# Mutating an antibody Fv against ferredoxin

The target is ferredoxin from Nanoarchaeota: MSKYFIDIDYNKCINCLACYLIDKDDFDIVNNRIKIKNRFISDDKSINNVKKASEACPVNAIYYEEIS

The starting Fv, numbered sequentially along its heavy (H:) and light (L:) chains: VH: EVQLQQSGPELVKPGASVKMSCKASGYDFILYAIHWNKQSHGKSLEWIGYILALGGITGYNHKFKGKATLTVDKSSSTAYMDVRTLTSEDSAVYYCGRMNPPYSNYWGQGTTLTVSS VL: DVLMTQTPLSLPVSLGDQASISCRSSQTLSRGLHRNNLEWYLQKPGQSPKLLIYKVKNRYSGVPDRFSGSGSGTDFTLKISRVEAEDLGVYYCFQTVSKEYTFGGGTKLEIK

The predicted pose of the binder on its target:
Amino acid sequence: MSKYFIDIDYNKCINCLACYLIDKDDFDIVNNRIKIKNRFISDDKSINNVKKASEACPVNAIYYEEIS
Amino acid sequence: EVQLQQSGPELVKPGASVKMSCKASGYDFILYAIHWNKQSHGKSLEWIGYILALGGITGYNHKFKGKATLTVDKSSSTAYMDVRTLTSEDSAVYYCGRMNPPYSNYWGQGTTLTVSS
Amino acid sequence: DVLMTQTPLSLPVSLGDQASISCRSSQTLSRGLHRNNLEWYLQKPGQSPKLLIYKVKNRYSGVPDRFSGSGSGTDFTLKISRVEAEDLGVYYCFQTVSKEYTFGGGTKLEIK
């Protein structure tokens, strides 16, 4: 069972919200700003959805790394 | 199946402008940026910039700001690039693409622009 | 601007040879959360570039395992263990670590 760490590079992020629209289960909007709900995920659905959201990021600001 | 179909070759005179297109199919056009790249004959590729239809957001390589303008038509899932004040140095093949790995790397077939007097 | 310098410019080989292509960046690509966003593309004659390697060492879907990438910081390498005719063309490295993306100058893999 794979575990992933997820983060956002807010210096690169343009707050376009594409990642939220693709993956509302793992991203949230707080005070009109994109936020990660859980920085550590291990379920296959969330992992796949975060990867899809990362593909939509025009500035490559979404980071994920397999940690186990 | 994701496809990016680019408009045909262009032969234009110096000083004119040209607008080329990139029609997307097989995915949600609104949510994925289209990137543009230039390849002059015998030279490397240069990244021009991107456009995201969601919000109409663009980012440009500073070398192309004021030279290239990126737009979209959401209803036809088509991205456009307008290149102004053409010189012979603008002669190149121009590619559109989705370039955000690991799952999303698709390129159009290229549009050849020839600027000749 | 992040300058990407490839060597050699031309790499003549015989089929079945091992090939090694170098890419050096003017700034470290190991910064921040977007670290190691270094890609390799192959452009065959008359075709669009095709992604081979992303994040230094990961093969894109459908890329044979004879292609491998390595490196960190400013120095990166693409290796082809046994060159086949379909591998001939121009190889480009590409960084997306900075806000403005840059390609290397290219390395032409060609028959001796």

All structures and binding effects described here are computed predictions, and none has been measured.

(1) What happens when H:L52F puts an aromatic ring into CDR-H2? Result: The variant is expected to be a much weaker binder than the starting design. H:Leu52 rests against Cys16 in a target loop, whereas the phenylalanine version cannot be placed on the target with confidence. The larger, flatter side chain may fit this spot poorly, even though it is just as nonpolar.

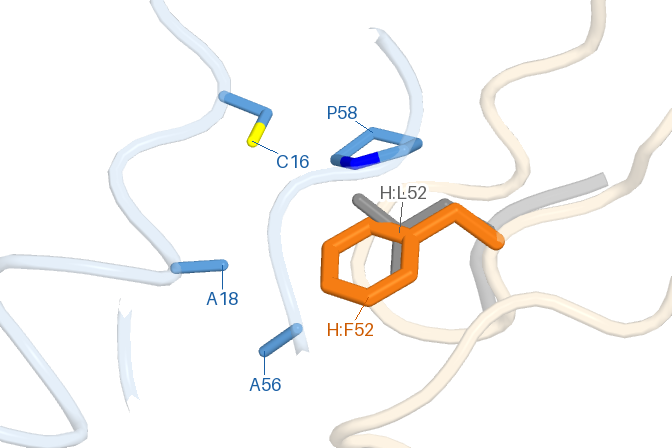
H:L52F with target Cys16, Ala18, Ala56 and Pro58, showing the old side chain in gray, the new one in orange and the target's residues in blue. Each close-up shows one of several predicted models, with close polar atoms joined by dashes; a bond that most other predictions lack is treated as absent in the text.

(2) How does H:A33E, which adds an acid to CDR-H1, affect the design? Result: A far weaker binder is expected. The methyl group of H:Ala33 lies against target Pro58, and with glutamate there is no reliable model of the complex. A likely reason is that a long, charged side chain must give up water to approach the proline ring, which offers it no polar partner in return.

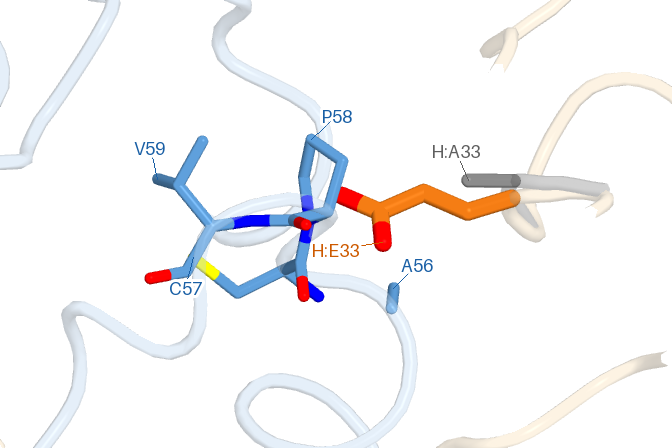
H:A33E laid onto the earlier design's pose, beside target Ala56, Cys57, Pro58 and Val59.

(3) What does trading lysine for threonine in CDR-L3, L:K99T, do? Result: This design is expected to be a weaker binder. L:Lys99 only grazes target Asn11, and the binding mode of the threonine variant is uncertain. The mutation removes a positive charge and adds a branch near the backbone, but so faint an original contact does not explain the loss.

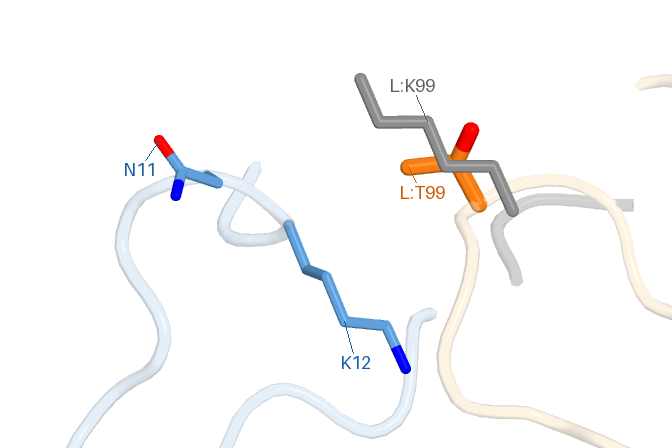
The site of L:K99T, with target Asn11 and Lys12.

(4) And the neighboring mutation L:S98A, which removes a hydroxyl group? Result: It too is expected to give a weaker binder. L:Ser98 makes only marginal contact with target Lys12, and the alanine variant has no dependable placement. The contacts leave the cause open, although a serine can help shape its own loop without gripping the target.

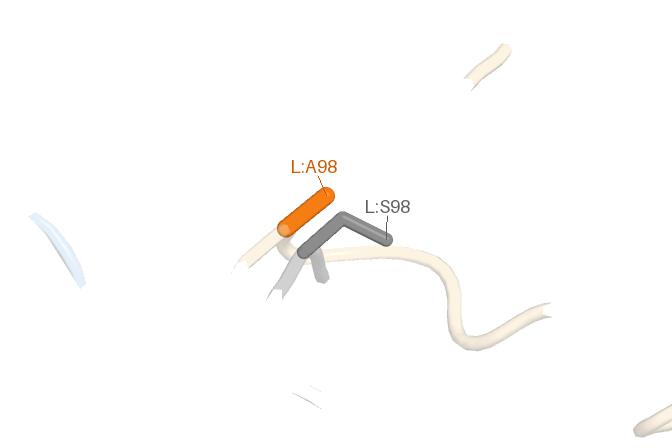
A close-up of L:S98A, with no target residue near enough to be drawn.

(5) What follows from H:Y103T in CDR-H3? Result: The variant is expected to be about as strong a binder as the starting design, which remains the current lead. H:Tyr103 lies against Lys51 and Glu55 on a target helix. Threonine gives up the first contact but keeps the second and adds a hydrogen bond to that glutamate, while L:Lys99 gains one to the backbone of target Asn11. The new polar contacts may roughly offset the lost ring.

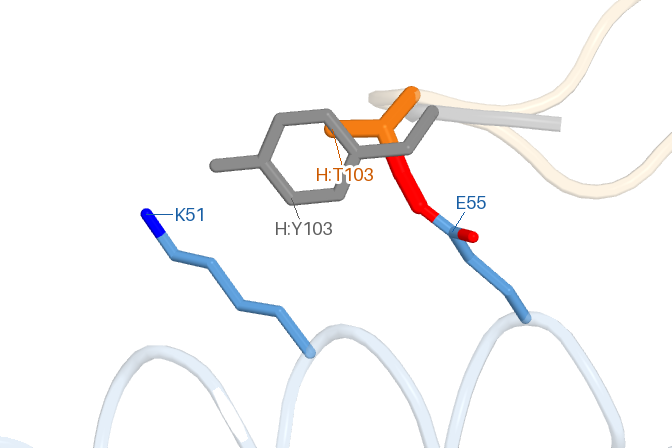
H:Y103T next to target Lys51 and Glu55.

(6) How does the design respond to tyrosine in place of alanine, H:A33Y? Result: The expectation is a much weaker binder. H:Ala33 sits directly against target Pro58, and no trustworthy arrangement emerges with tyrosine. Taken with the glutamate trial, this suggests that the space is too tight for a long or bulky side chain, charged or not.

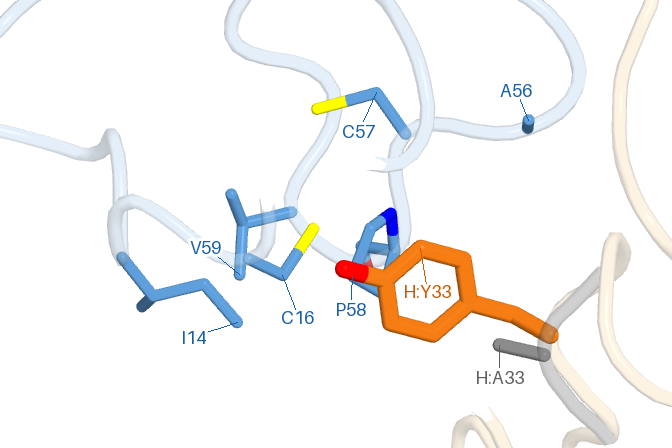
H:A33Y superimposed on the earlier design's pose, with target Ile14, Cys16 and Ala56 through Val59.

(7) What is the effect of H:Y50I, an aromatic-to-aliphatic swap in CDR-H2? Result: The isoleucine version is expected to be a weaker binder. H:Tyr50 covers both Pro58 and Val59 of the target, while the position of the mutant complex is unresolved. Aromatic faces stack well on proline rings, and a shorter, branched side chain probably cannot supply the same broad surface.

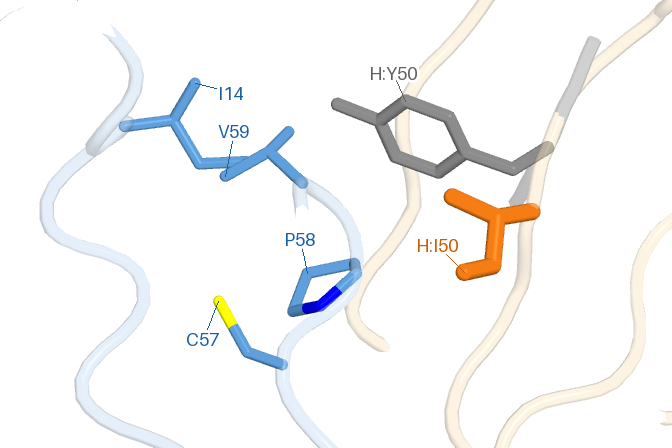
H:Y50I with target Ile14, Cys57, Pro58 and Val59.

(8) What happens when L:H34F exchanges one ring for another in CDR-L1? Result: The variant is expected to be a stronger binder and becomes the current lead. L:His34 touches target Asp9 and hydrogen-bonds to it. Phenylalanine loses that bond but spreads across target Asp7, Ile8, Asp9 and Tyr63. In addition, L:Lys55 meets target Tyr64, and L:Arg31 forms a salt bridge with target Asp9, though it also comes near the like charge of target Lys12. The wider packing and new ion pair seem to outweigh the costs.

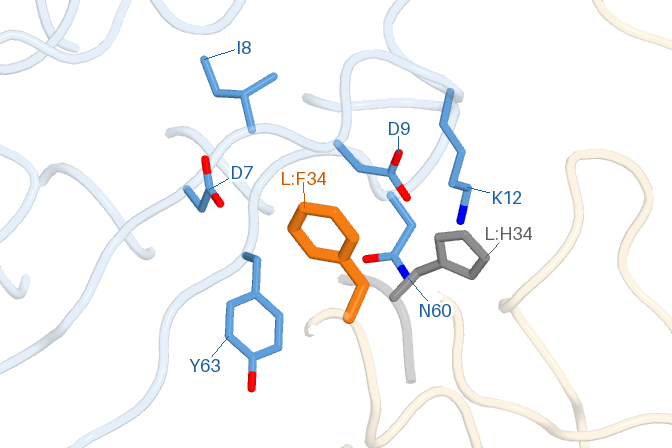
L:H34F among target Asp7, Ile8, Asp9, Lys12, Asn60 and Tyr63.

(9) With L:Phe34 carried forward, what does H:N100S do in CDR-H3? Result: Expected binding is essentially unchanged, and the mutation is not kept. H:Asn100 hydrogen-bonds to the target backbone at Glu55 and Cys57. Serine retains the bond and packing at Glu55 alone. Meanwhile H:Ser104 gains a hydrogen bond to target Glu55 and L:Arg31 reaches target Asn11, which may make up the difference.

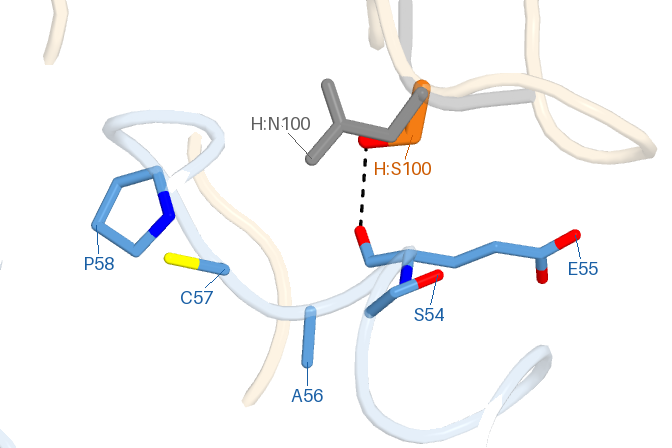
H:N100S alongside the target stretch from Ser54 to Pro58.

(10) What if H:N100G removes that side chain altogether? Result: A stronger binder is expected, and this design takes over as the current lead. Glycine makes neither of the asparagine's hydrogen bonds and merely brushes target Glu55, but H:Pro102 now settles against that residue. Glycine's small size and backbone freedom may let the loop seat itself better, which can be worth more than one side chain's bonds.

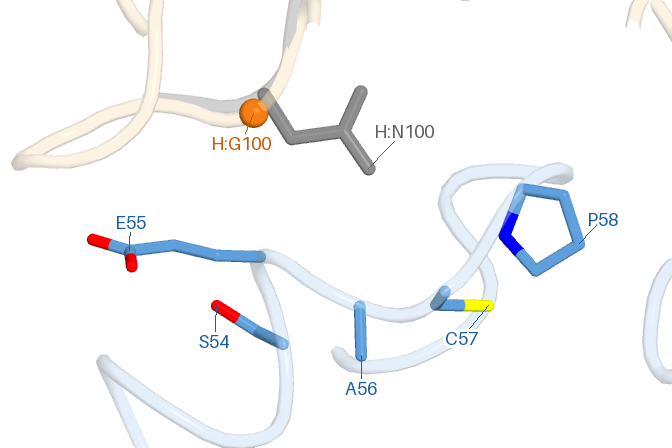
H:N100G with target Ser54, Glu55, Ala56, Cys57 and Pro58.

(11) How does the current lead fare with the polar substitution H:L52Q? Result: It is expected to become a much weaker binder. The packing of H:Leu52 against target Cys16 gives way to glancing contacts with Cys16, Ala18, Ala56 and Pro58. H:Tyr50 picks up target Ile14, but H:Tyr32 loses target Ile22. An amide is probably a poor match for this nonpolar patch, and the earlier phenylalanine result suggests that leucine's shape matters too.

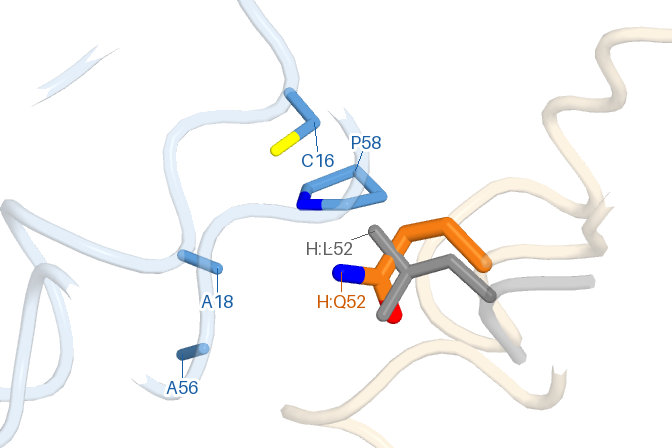
H:L52Q with target Cys16, Ala18, Ala56 and Pro58.

(12) What comes of H:L54T, two residues along in CDR-H2? Result: Here also, a far weaker binder is expected. H:Leu54 leans on Ala18 and Leu21 of a target helix, whereas threonine holds no consistent contact. H:Leu31, H:Tyr32 and H:Ile57 also lose target Leu21, Ile22 and Ile14, respectively, although L:Leu33 gains target Phe5. Leucine's nonpolar reach appears to steady a whole cluster of hydrophobic contacts.

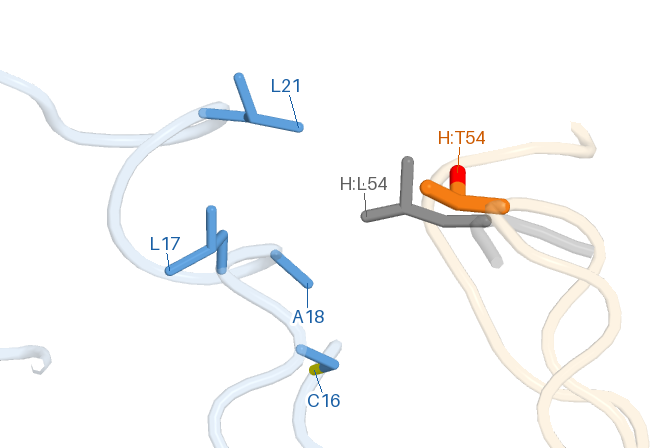
H:L54T near target Cys16, Leu17, Ala18 and Leu21.

(13) What does L:Y101T change in CDR-L3? Result: The mutant is expected to be a much weaker binder than the current lead. L:Tyr101 hydrogen-bonds to the backbone of target Pro58, while threonine makes no lasting contact. H:Pro102 loses its packing on target Glu55, H:Tyr103 its backbone bond to the same residue, and L:Arg31 its salt bridge with target Asp9, though H:Arg98 gains one with target Glu55. Threonine has a hydroxyl too, but presumably cannot hold it far enough out.

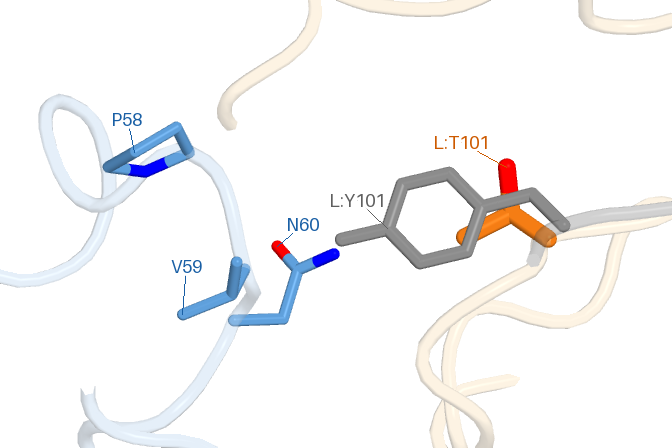
L:Y101T with target Pro58, Val59 and Asn60.

(14) How does replacing histidine with glutamate in CDR-H1, H:H35E, turn out? Result: This is expected to produce a far weaker binder. H:His35 scarcely reaches target Pro58, and the glutamate variant yields no convincing bound structure. That slight contact cannot account for so large an effect. One possibility is that a negative charge is costly in a sheltered spot beneath the binding loops.

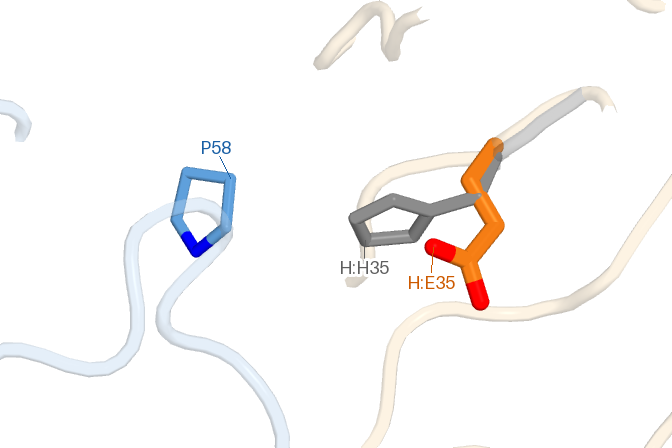
H:H35E overlaid on the earlier design's pose, with target Pro58.

(15) What happens when H:G100F places a ring at the CDR-H3 glycine? Result: The design is expected to be a weaker binder, so glycine stays. In place of glycine's light touch on target Glu55, phenylalanine presses against target Asn60. H:Arg98 and H:Ser104 gain polar contacts with target Glu55, as does L:Asn36 with target Tyr63. However, L:Asn37 loses its hydrogen bond to target Asn60, and L:Lys55 its bond to the backbone of target Tyr64. The added bulk may disturb the fit of the surrounding loops.

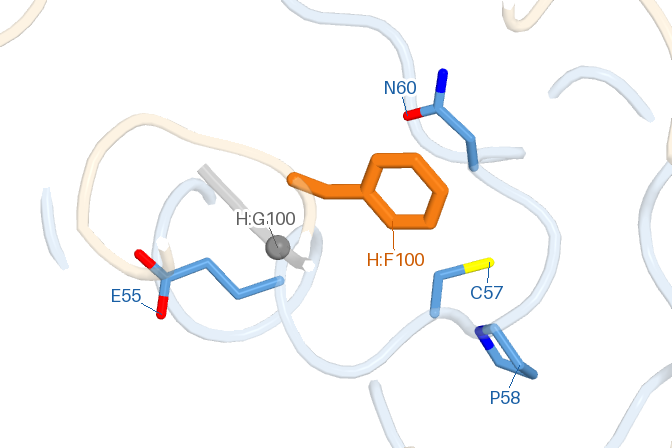
H:G100F with target Glu55, Cys57, Pro58 and Asn60.

(16) What does proline do in CDR-H1, as H:A33P? Result: The variant is expected to be a stronger binder and is adopted as the current lead. H:Pro33 keeps alanine's contact with target Pro58 and adds target Ala56, although H:Ile57 parts from target Ile14. Unlike glutamate or tyrosine, proline adds just a little nonpolar bulk, which plausibly fills the space without crowding it. It may also stiffen the loop.

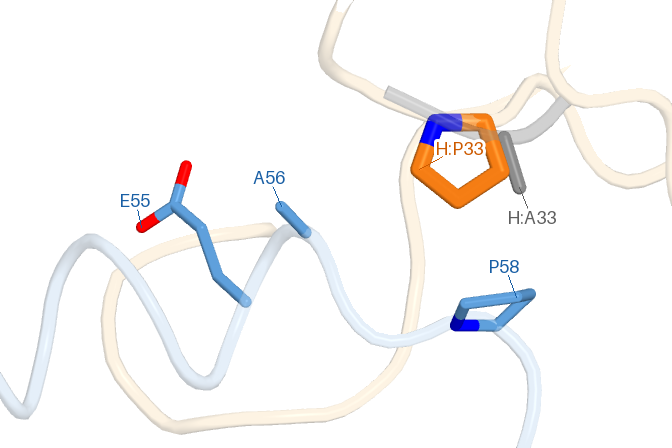
H:A33P beside target Glu55, Ala56 and Pro58.

(17) How does L:V97Y in CDR-L3 affect binding? Result: A stronger binder is expected, and the mutation is kept. Valine and tyrosine both hydrogen-bond through their backbone to target Lys12, so the local contact does not explain the gain. Elsewhere, L:Leu33 gains packing on target Phe5 and a backbone hydrogen bond to target Tyr63, while H:Ser104 and L:Arg31 lose packing on target Glu55 and Lys12, respectively. The benefit may come indirectly, from a shift in how the light chain sits.

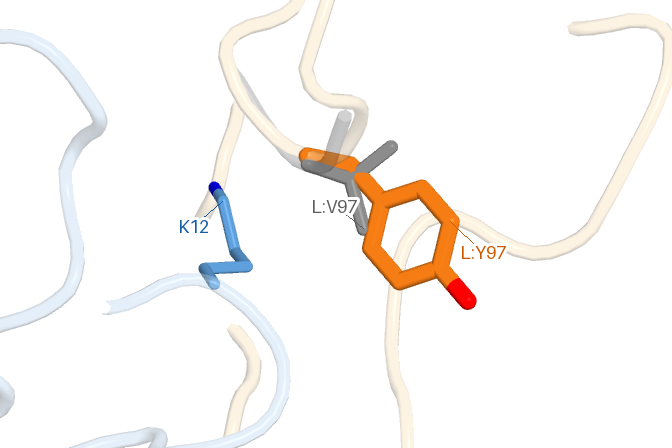
L:V97Y with target Lys12.

The best design overall carries H:A33P/H:N100G/L:H34F/L:V97Y. It is expected to be a much stronger binder than the starting design, and its interface is modelled with confidence.

Its sequence: VH: EVQLQQSGPELVKPGASVKMSCKASGYDFILYPIHWNKQSHGKSLEWIGYILALGGITGYNHKFKGKATLTVDKSSSTAYMDVRTLTSEDSAVYYCGRMGPPYSNYWGQGTTLTVSS VL: DVLMTQTPLSLPVSLGDQASISCRSSQTLSRGLFRNNLEWYLQKPGQSPKLLIYKVKNRYSGVPDRFSGSGSGTDFTLKISRVEAEDLGVYYCFQTYSKEYTFGGGTKLEIK

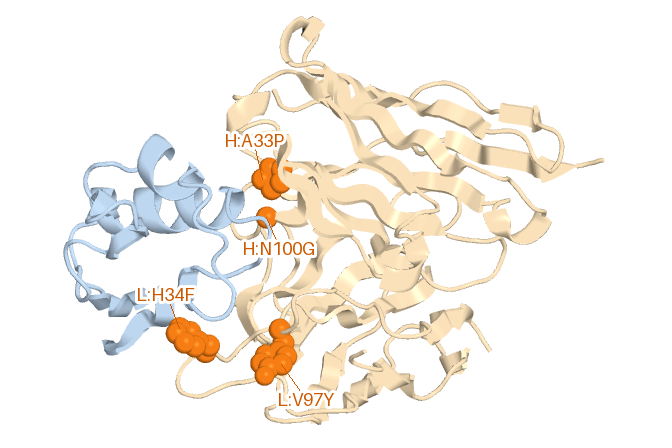
The whole final complex, with the target in pale blue, the binder in pale orange and the side chains that differ from the start as orange spheres.

What does this target want from a binder? Around target Ala56 to Asn60, the predictions favor a close fit: compact, nonpolar H:Pro33, the aromatic face of H:Tyr50, and L:Tyr101 reaching out to hydrogen-bond to the target backbone. The neighboring patch of target Cys16, Ala18, Leu21 and Ile22 is met by hydrophobic side chains, with leucine preferred at H:52 and H:54 over each alternative tried.

At target Glu55, the predictions favor glycine at H:100, leaving the contacts to H:Arg98, H:Pro102, H:Tyr103 and H:Ser104. On the light-chain side, they favor phenylalanine at L:34 across target Asp7 to Asp9 and Tyr63, flanked by salt bridges from L:Arg31 and L:Arg35 to target Asp9 and Glu65. They also prefer tyrosine to valine at L:97.

The predictions argue against glutamate at H:33 or H:35 near target Pro58, against aromatic bulk at H:33, H:52 or H:100, and against shortening H:Tyr50, H:Leu54 or L:Tyr101. Even residues that hardly meet the target, such as L:Ser98 and L:Lys99, should not be assumed free to change.